# Editing a nanobody against bacterial RidA

The starting design is a nanobody that lies across a largely helical face of the bacterial enamine deaminase RidA, using its three CDR loops and part of its framework.

Target sequence: MTASITRLNPPTMPDAAAAGYSQISIAEAGRIACISGQVAWTPDGSPVPAMLGGQAELVVRNAKAALAAIGATAKDLMIVRIYLVDLNETRLGELWPHIYDLFDGAQPSLTGIGVAALAGPDLQVEIEMTVRVPD

Starting nanobody: QWQLVESGGGLVQAGGSLRLSCTASGFSDTPRLMAWYRQTAGNEREWVAFINDGGFNLYAKSVKGRFTISRDNAKNTVYLQMNSLKPEDTAVYYCATVPSRRSPESNLHWGQGTPVTVSS

This is the structural model for those sequences.
Amino acid sequence: MTASITRLNPPTMPDAAAAGYSQISIAEAGRIACISGQVAWTPDGSPVPAMLGGQAELVVRNAKAALAAIGATAKDLMIVRIYLVDLNETRLGELWPHIYDLFDGAQPSLTGIGVAALAGPDLQVEIEMTVRVPD
Amino acid sequence: QWQLVESGGGLVQAGGSLRLSCTASGFSDTPRLMAWYRQTAGNEREWVAFINDGGFNLYAKSVKGRFTISRDNAKNTVYLQMNSLKPEDTAVYYCATVPSRRSPESNLHWGQGTPVTVSS
Repeated sequence: MTASITRLNPPTMPDAAAAGYSQISIAEAGRIACISGQVAWTPDGSPVPAMLGGQAELVVRNAKAALAAIGATAKDLMIVRIYLVDLNETRLGELWPHIYDLFDGAQPSLTGIGVAALAGPDLQVEIEMTVRVPD
Repeated sequence: QWQLVESGGGLVQAGGSLRLSCTASGFSDTPRLMAWYRQTAGNEREWVAFINDGGFNLYAKSVKGRFTISRDNAKNTVYLQMNSLKPEDTAVYYCATVPSRRSPESNLHWGQGTPVTVSS
């Protein structure tokens, strides 16, 4: 699979693979897609779910739709950035099963960031993706 | 067809212990992540803990230090050892998983639940 992204977890760095992500992702030359941060909005304007887990489910659905639109899957993810209102260990743990669902067995690079707010009063989580578009 | 079957719930006095089990069957691969959730009447399900196939785990703050999640990958079984139980731990406990091959519309798979009652 010469088009696969190379994942590195050097022994001189903390073990990201144990948590399901990679410290380093190397893509071969090609087209790069920057996908806008996805939040818990829907095409039909359904209410934003009250709980983080419900929001995460919608965010992941939107993220998968974006991947499908460019003919990509989670294997093509270079880095995923997570923006979480009120980041703490409990809320990160609540989110993690949904991150595993998005990753679908892949281990992209990952950044998690606590933020004061997102672009909407009820939004709790946003996921931004950088993708190597398949040839 | 896949199944998640929980067991081990029951009535226990405050300060006591219970051990919950959940066995996953019908999956083509070992589930990459298994989790416990709980639900009280009139409320949404609350995440309790998860463990991945390599043993990485996290706990909700309300249970950290009292509950221990573990798994036996050969049996596709996850356990929740619940010590120092409190009346506020009373809930129906649900097992959940993220199988390795999922459609976009089905993020988590759920068991039917096992009730736990902690009396004061």

Binder Trp47, Phe50 and Leu58 cover the helix around target Gly93, while binder Leu33, Val98 and Leu108 gather around target Pro97. Binder Phe56 lies against target Ala18, Ala19 and Trp96, and binder Lys64 forms a salt bridge with target Glu89.

Residues are numbered sequentially along each chain, without an antibody numbering scheme. All structures and binding effects here are computed predictions, not laboratory measurements. Each round edits the template, meaning the best design so far.

## Round 1

Q: What does N52T do in CDR2?

A: It is predicted to be beneficial and enters the template. Like asparagine, threonine hydrogen-bonds to the backbone of target Ala18 and touches target Tyr100, although the hydrogen bond to that tyrosine disappears. Elsewhere, binder Asn107 gains a backbone hydrogen bond to target Asp101. The less flexible threonine may hold its place more easily.

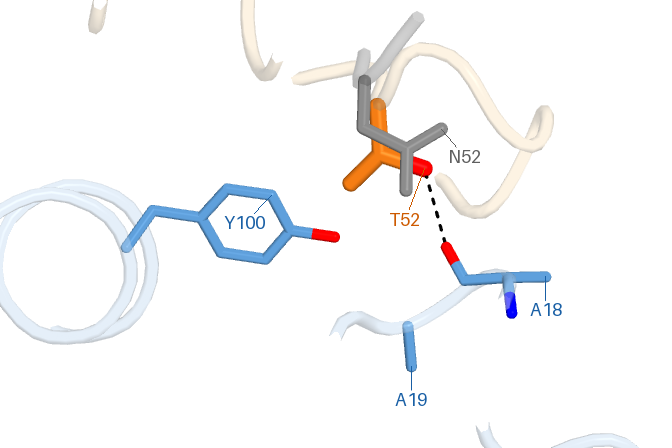
N52T beside target Ala18, Ala19 and Tyr100, with the old side chain gray, the new one orange and target residues blue. Throughout, dashed lines are the polar contacts of just the one model drawn; the text counts only contacts that most of the models share.

## Round 2

Q: How do R102K and E105T fare in CDR3?

A: The pair is predicted to be neutral, so the template stays. Lys102 touches target Asp104 without arginine's backbone hydrogen bond, and binder Asn107 loses its bond to target Asp101. Thr105 keeps the backbone bond to target Lys64, which needs no acidic side chain.

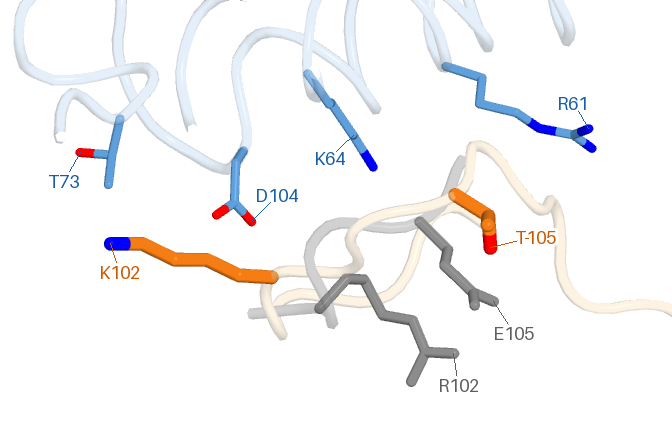
R102K and E105T with target Arg61, Lys64, Thr73 and Asp104.

## Round 3

Q: What happens when T52F introduces an aromatic ring?

A: The modelled interaction gets weaker, and Thr52 stays. Phenylalanine reaches target Ala19, Trp96 and Tyr100, but its side chain cannot hydrogen-bond to the Ala18 backbone. Despite some gains elsewhere, binder Phe56 loses target Ala18 and binder Leu33 loses target Trp96, suggesting that the ring displaces its neighbours.

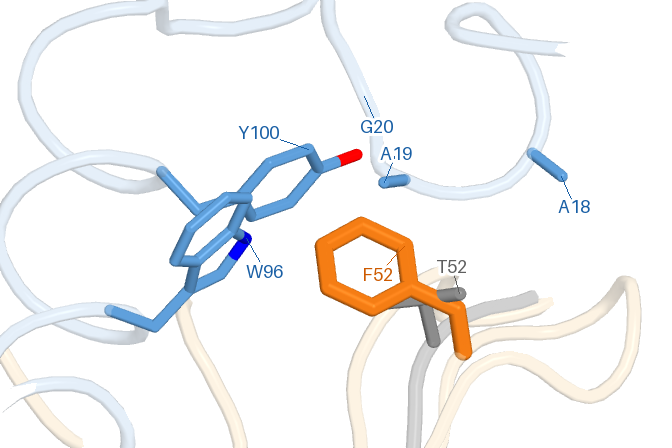
T52F among target Ala18, Ala19, Gly20, Trp96 and Tyr100.

## Round 4

Q: How does removing a charge with E105N affect the complex?

A: Predicted binding is essentially unchanged, and the edit is set aside. Asn105 only grazes target Arg61. Backbone hydrogen bonds from binder positions 103 and 105 to target Lys64 vanish, as does that from binder Asn107 to target Asp101, so these bonds may contribute little.

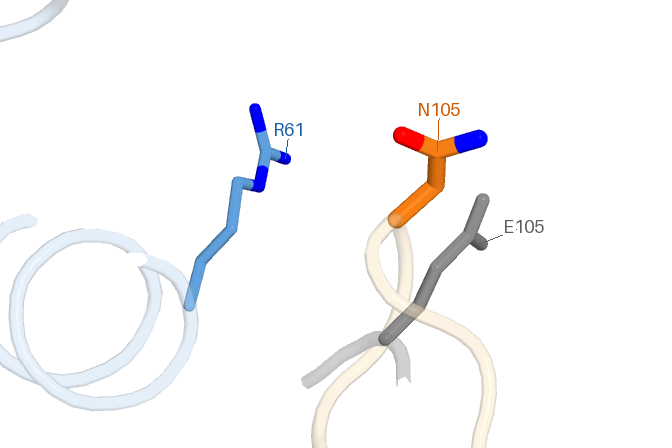
E105N near target Arg61, with the old binder laid onto the new pose.

## Round 5

Q: What comes of adding a methyl group through S103T?

A: The edit is predicted to be neutral and is not kept. Either residue makes a backbone hydrogen bond to target Lys64. Nearby, binder Pro99 meets target Asp101 as binder Asn107 loses its bond there, and binder Val98 leaves target Pro97.

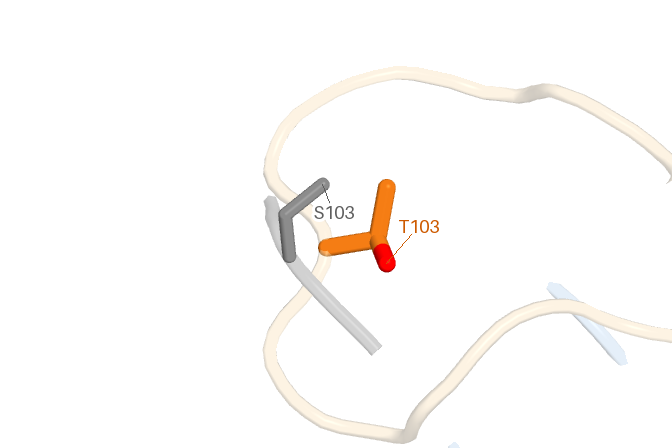
S103T, with no target residue close enough to be drawn.

## Round 6

Q: What if L33D accompanies S103T?

A: Together they are predicted to destabilize the complex severely, and both are dropped. The variant cannot be placed reliably, so its contacts are unknown. Since S103T alone is neutral, L33D is the likely cause. Leucine nestles against target Trp96, Pro97 and Tyr100, where burying a carboxylate should be costly.

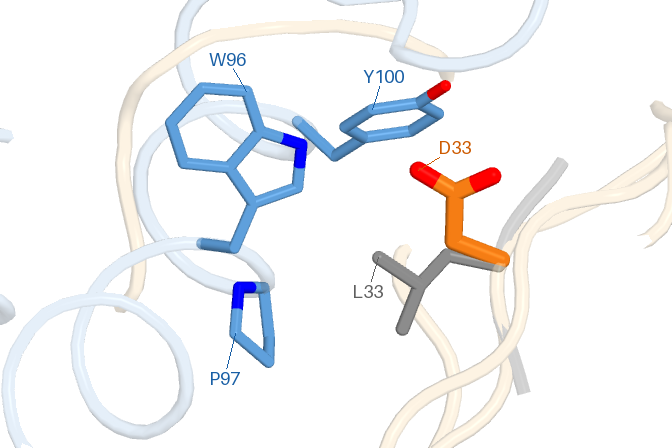
L33D by target Trp96, Pro97 and Tyr100, with the variant laid onto the earlier design's pose.

## Round 7

Q: What is the effect of S28T in CDR1 with R102N in CDR3?

A: The modelled interaction gets stronger, making this the template. Neither serine nor threonine at binder position 28 touches the target consistently, and Asn102 keeps arginine's backbone hydrogen bond to target Asp104. The contacts do not explain the gain, and neither edit can be credited alone.

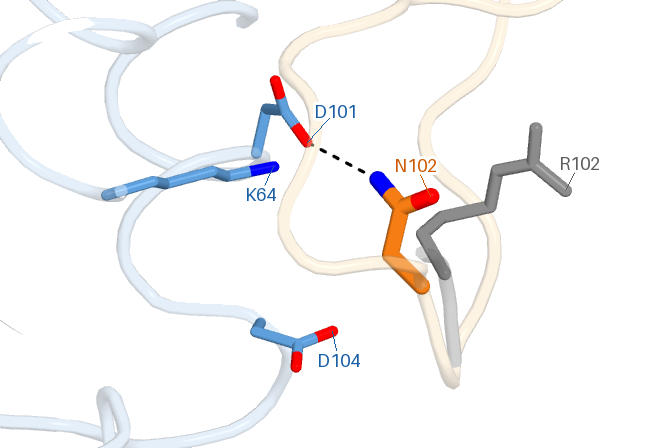
R102N with target Lys64, Asp101 and Asp104.

## Round 8

Q: How does the complex respond to R32F and L108I?

A: This pair is predicted to be deleterious and is discarded. Phe32 touches target Gly20 and Tyr100, but gives up arginine's hydrogen bond to the Tyr100 backbone and its contacts with target Asp104 and Gly105. Ile108 keeps target His98 while losing Pro97, and binder Ser106 loses a hydrogen bond to target Asp101. Either change in shape could be responsible.

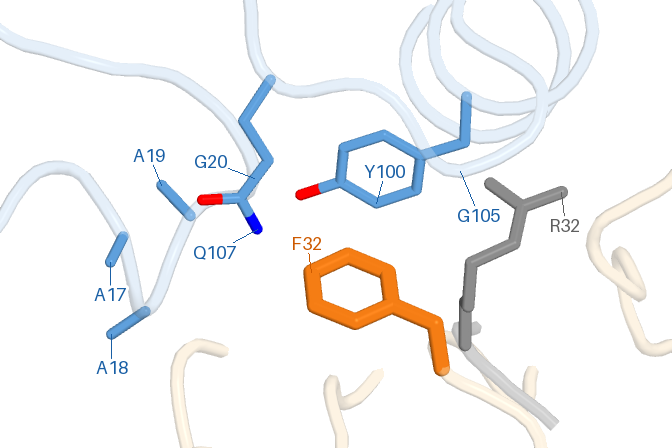
R32F with nearby target residues, including Gly20, Tyr100 and Gly105.

## Round 9

Q: What follows from pairing L33V with L58Y?

A: Predicted binding falls sharply, and the template stands. No dependable arrangement emerges for the variant. In the template, Leu33 meets target Trp96, Pro97 and Tyr100, while Leu58 lies along target Glu89, Leu92 and Gly93. Valine may be too short for the first site, tyrosine too bulky for the second, or both.

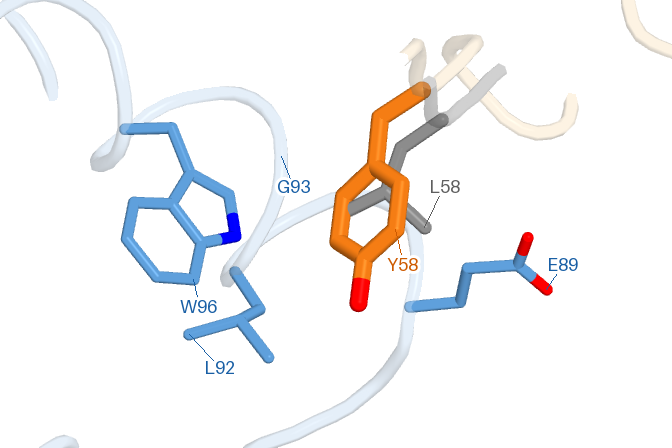
L58Y with target Glu89, Leu92, Gly93 and Trp96.

## Round 10

Q: And if L58Y comes with F50Y?

A: The combination is predicted to be strongly deleterious and is not kept. Its position on the target is uncertain. Binder Phe50 normally rests against target Gly93 and Trp96, where an added hydroxyl may lack room or a partner. L58Y is a suspect shared with the previous round, but is not tested alone.

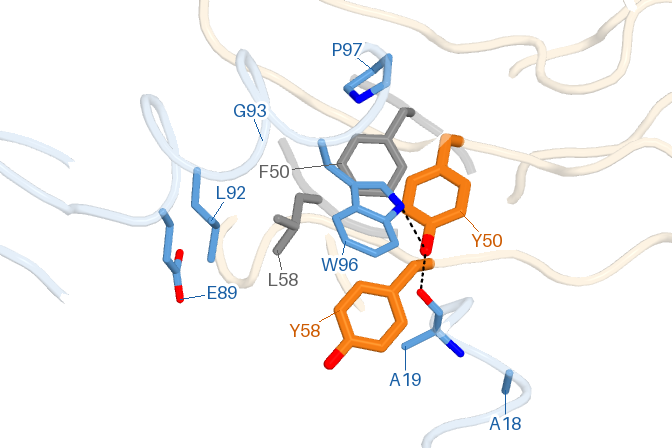
F50Y and L58Y with target residues including Glu89, Leu92, Gly93 and Trp96.

## Round 11

Q: What does F56R do on its own?

A: The modelled interaction gets far weaker, so Phe56 remains. The variant yields no trustworthy binding geometry. Phenylalanine covers a nonpolar patch of target Ala18, Ala19 and Trp96, which a flexible, charged arginine probably matches poorly.

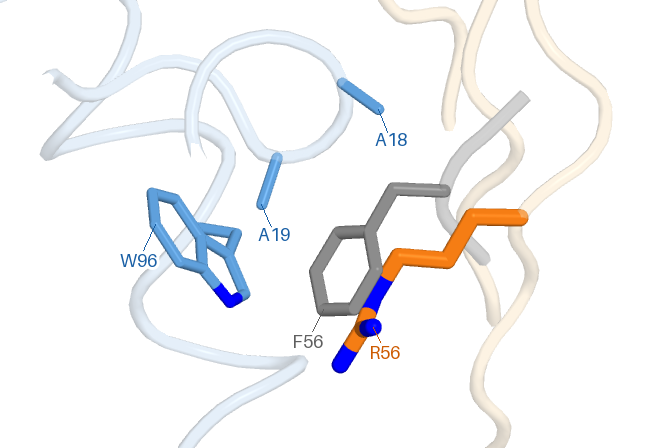
F56R beside target Ala18, Ala19 and Trp96.

## Round 12

Q: How do the smaller side chains of F50S and F56V perform?

A: They are predicted to destabilize the complex greatly, and neither is adopted. Ser50 only skims target Gly93 and Pro97, while Val56 still meets target Ala18 and Ala19. Both lose the contact their rings made with target Trp96, suggesting that covering this tryptophan matters, though the edits' shares cannot be separated.

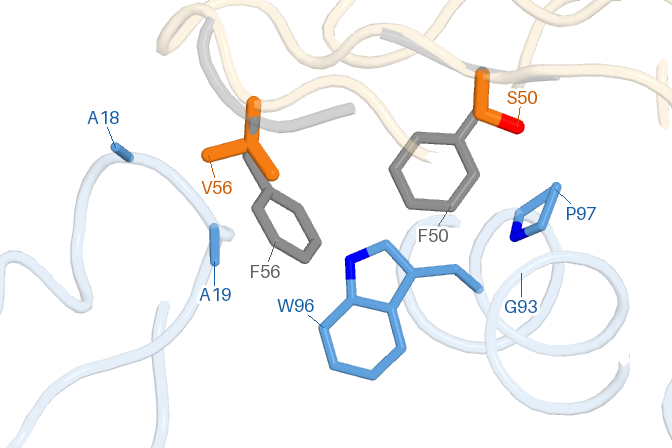
F50S and F56V with target Ala18, Ala19, Gly93, Trp96 and Pro97.

## Round 13

Q: What do the adjacent CDR3 edits P99V and S100K bring?

A: They are predicted to stabilize the complex, and both join the template. Val99 brushes target Asp104 where proline had no steady contact, and Lys100 meets it more fully than serine did. Binder Arg101 gains a backbone hydrogen bond to the same aspartate, and binder Asn107 adds a hydrogen bond to target Asp101. Binder Arg32 meanwhile leaves target Asp104 and Gly105. Removing proline may let the loop resettle, and lysine may suit the acidic patch.

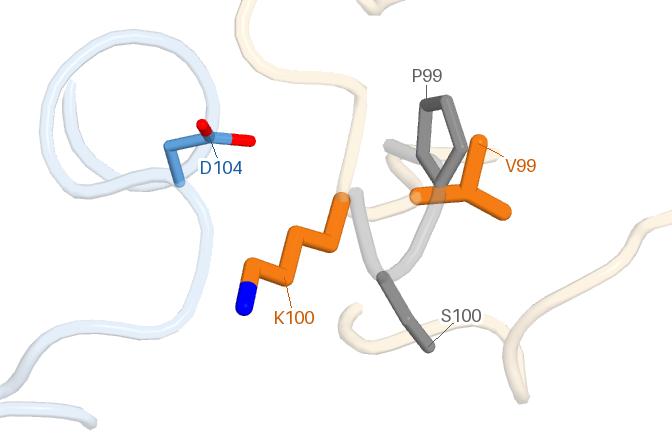
P99V and S100K near target Asp104.

## Round 14

Q: Where do R32L and S103E lead?

A: The modelled interaction stays about level, and the template is unchanged. Leu32 retains target Tyr100 and adds Gly105, so arginine's charge seems dispensable here. Glu103 trades serine's backbone hydrogen bond to target Lys64 for glancing contact with that lysine and target Asp104.

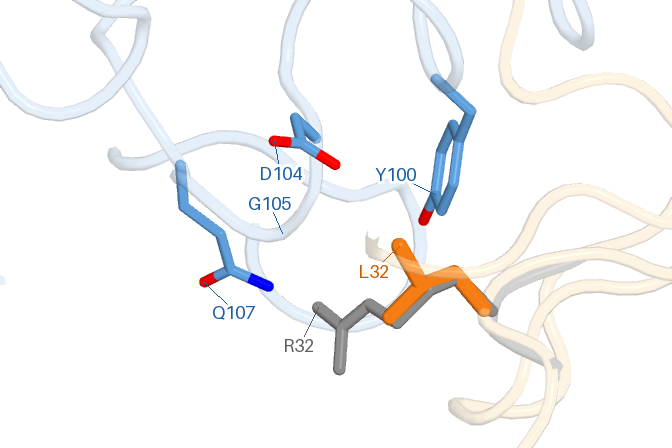
R32L with target Tyr100, Asp104, Gly105 and Gln107.

## Round 15

Q: What about R32N with N57T?

A: This pair is predicted to be neutral and is left out. Asn32 touches target Tyr100 as arginine does, and binder position 57 has no lasting contact either way. Binder Phe56 loses target Trp96, so that contact may be expendable while binder Leu33 and Phe50 still reach the tryptophan.

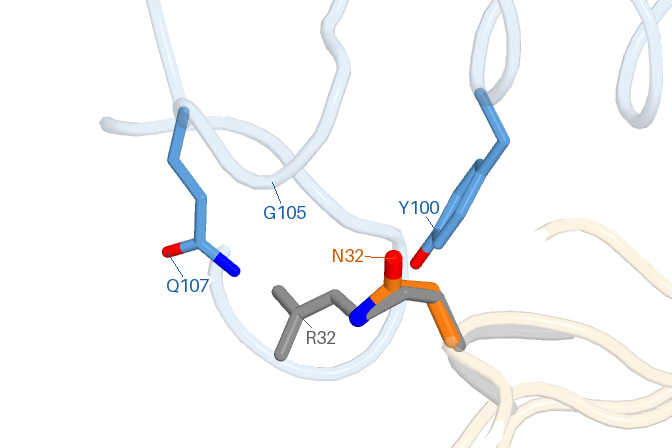
R32N with target Tyr100, Gly105 and Gln107.

## The resulting design and what the predictions favor

The best design comes from round 13 and carries S28T, N52T, P99V, S100K and R102N. Its predicted interaction is far stronger than that of the starting nanobody.

Final nanobody: QWQLVESGGGLVQAGGSLRLSCTASGFTDTPRLMAWYRQTAGNEREWVAFITDGGFNLYAKSVKGRFTISRDNAKNTVYLQMNSLKPEDTAVYYCATVVKRNSPESNLHWGQGTPVTVSS

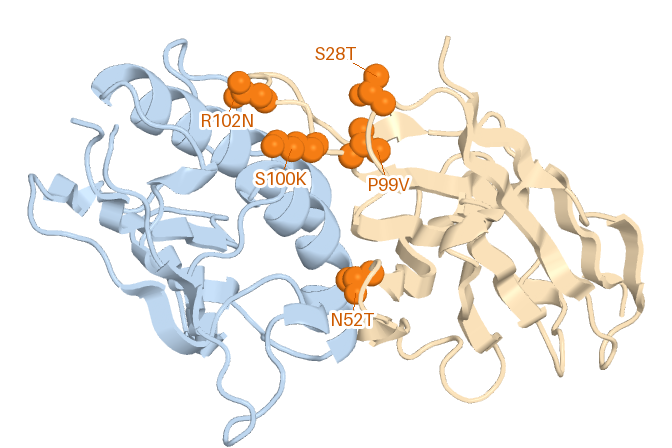
The final complex, with the target pale blue, the binder pale orange and side chains that differ from the start as orange spheres.

The predictions favor a hydrophobic core over target Ala18, Ala19, Gly93, Trp96 and Pro97, supplied by leucines at binder positions 33 and 58 and phenylalanines at 50 and 56. Every variant that alters this core fares far worse, although only F56R is tested singly. Beside it, binder position 52 suits a compact hydrogen-bonding residue, with threonine ahead of asparagine and phenylalanine.

In CDR3, the favored loop carries Val99, Lys100 and Asn102 and offers hydrogen bonds to target Asp101 and Asp104. Binder positions 103 and 105 tolerate the polar replacements tried, and position 32 accepts leucine or asparagine in paired edits. The predictions argue against charging or resizing the core, placing a ring at position 52, or combining R32F with L108I.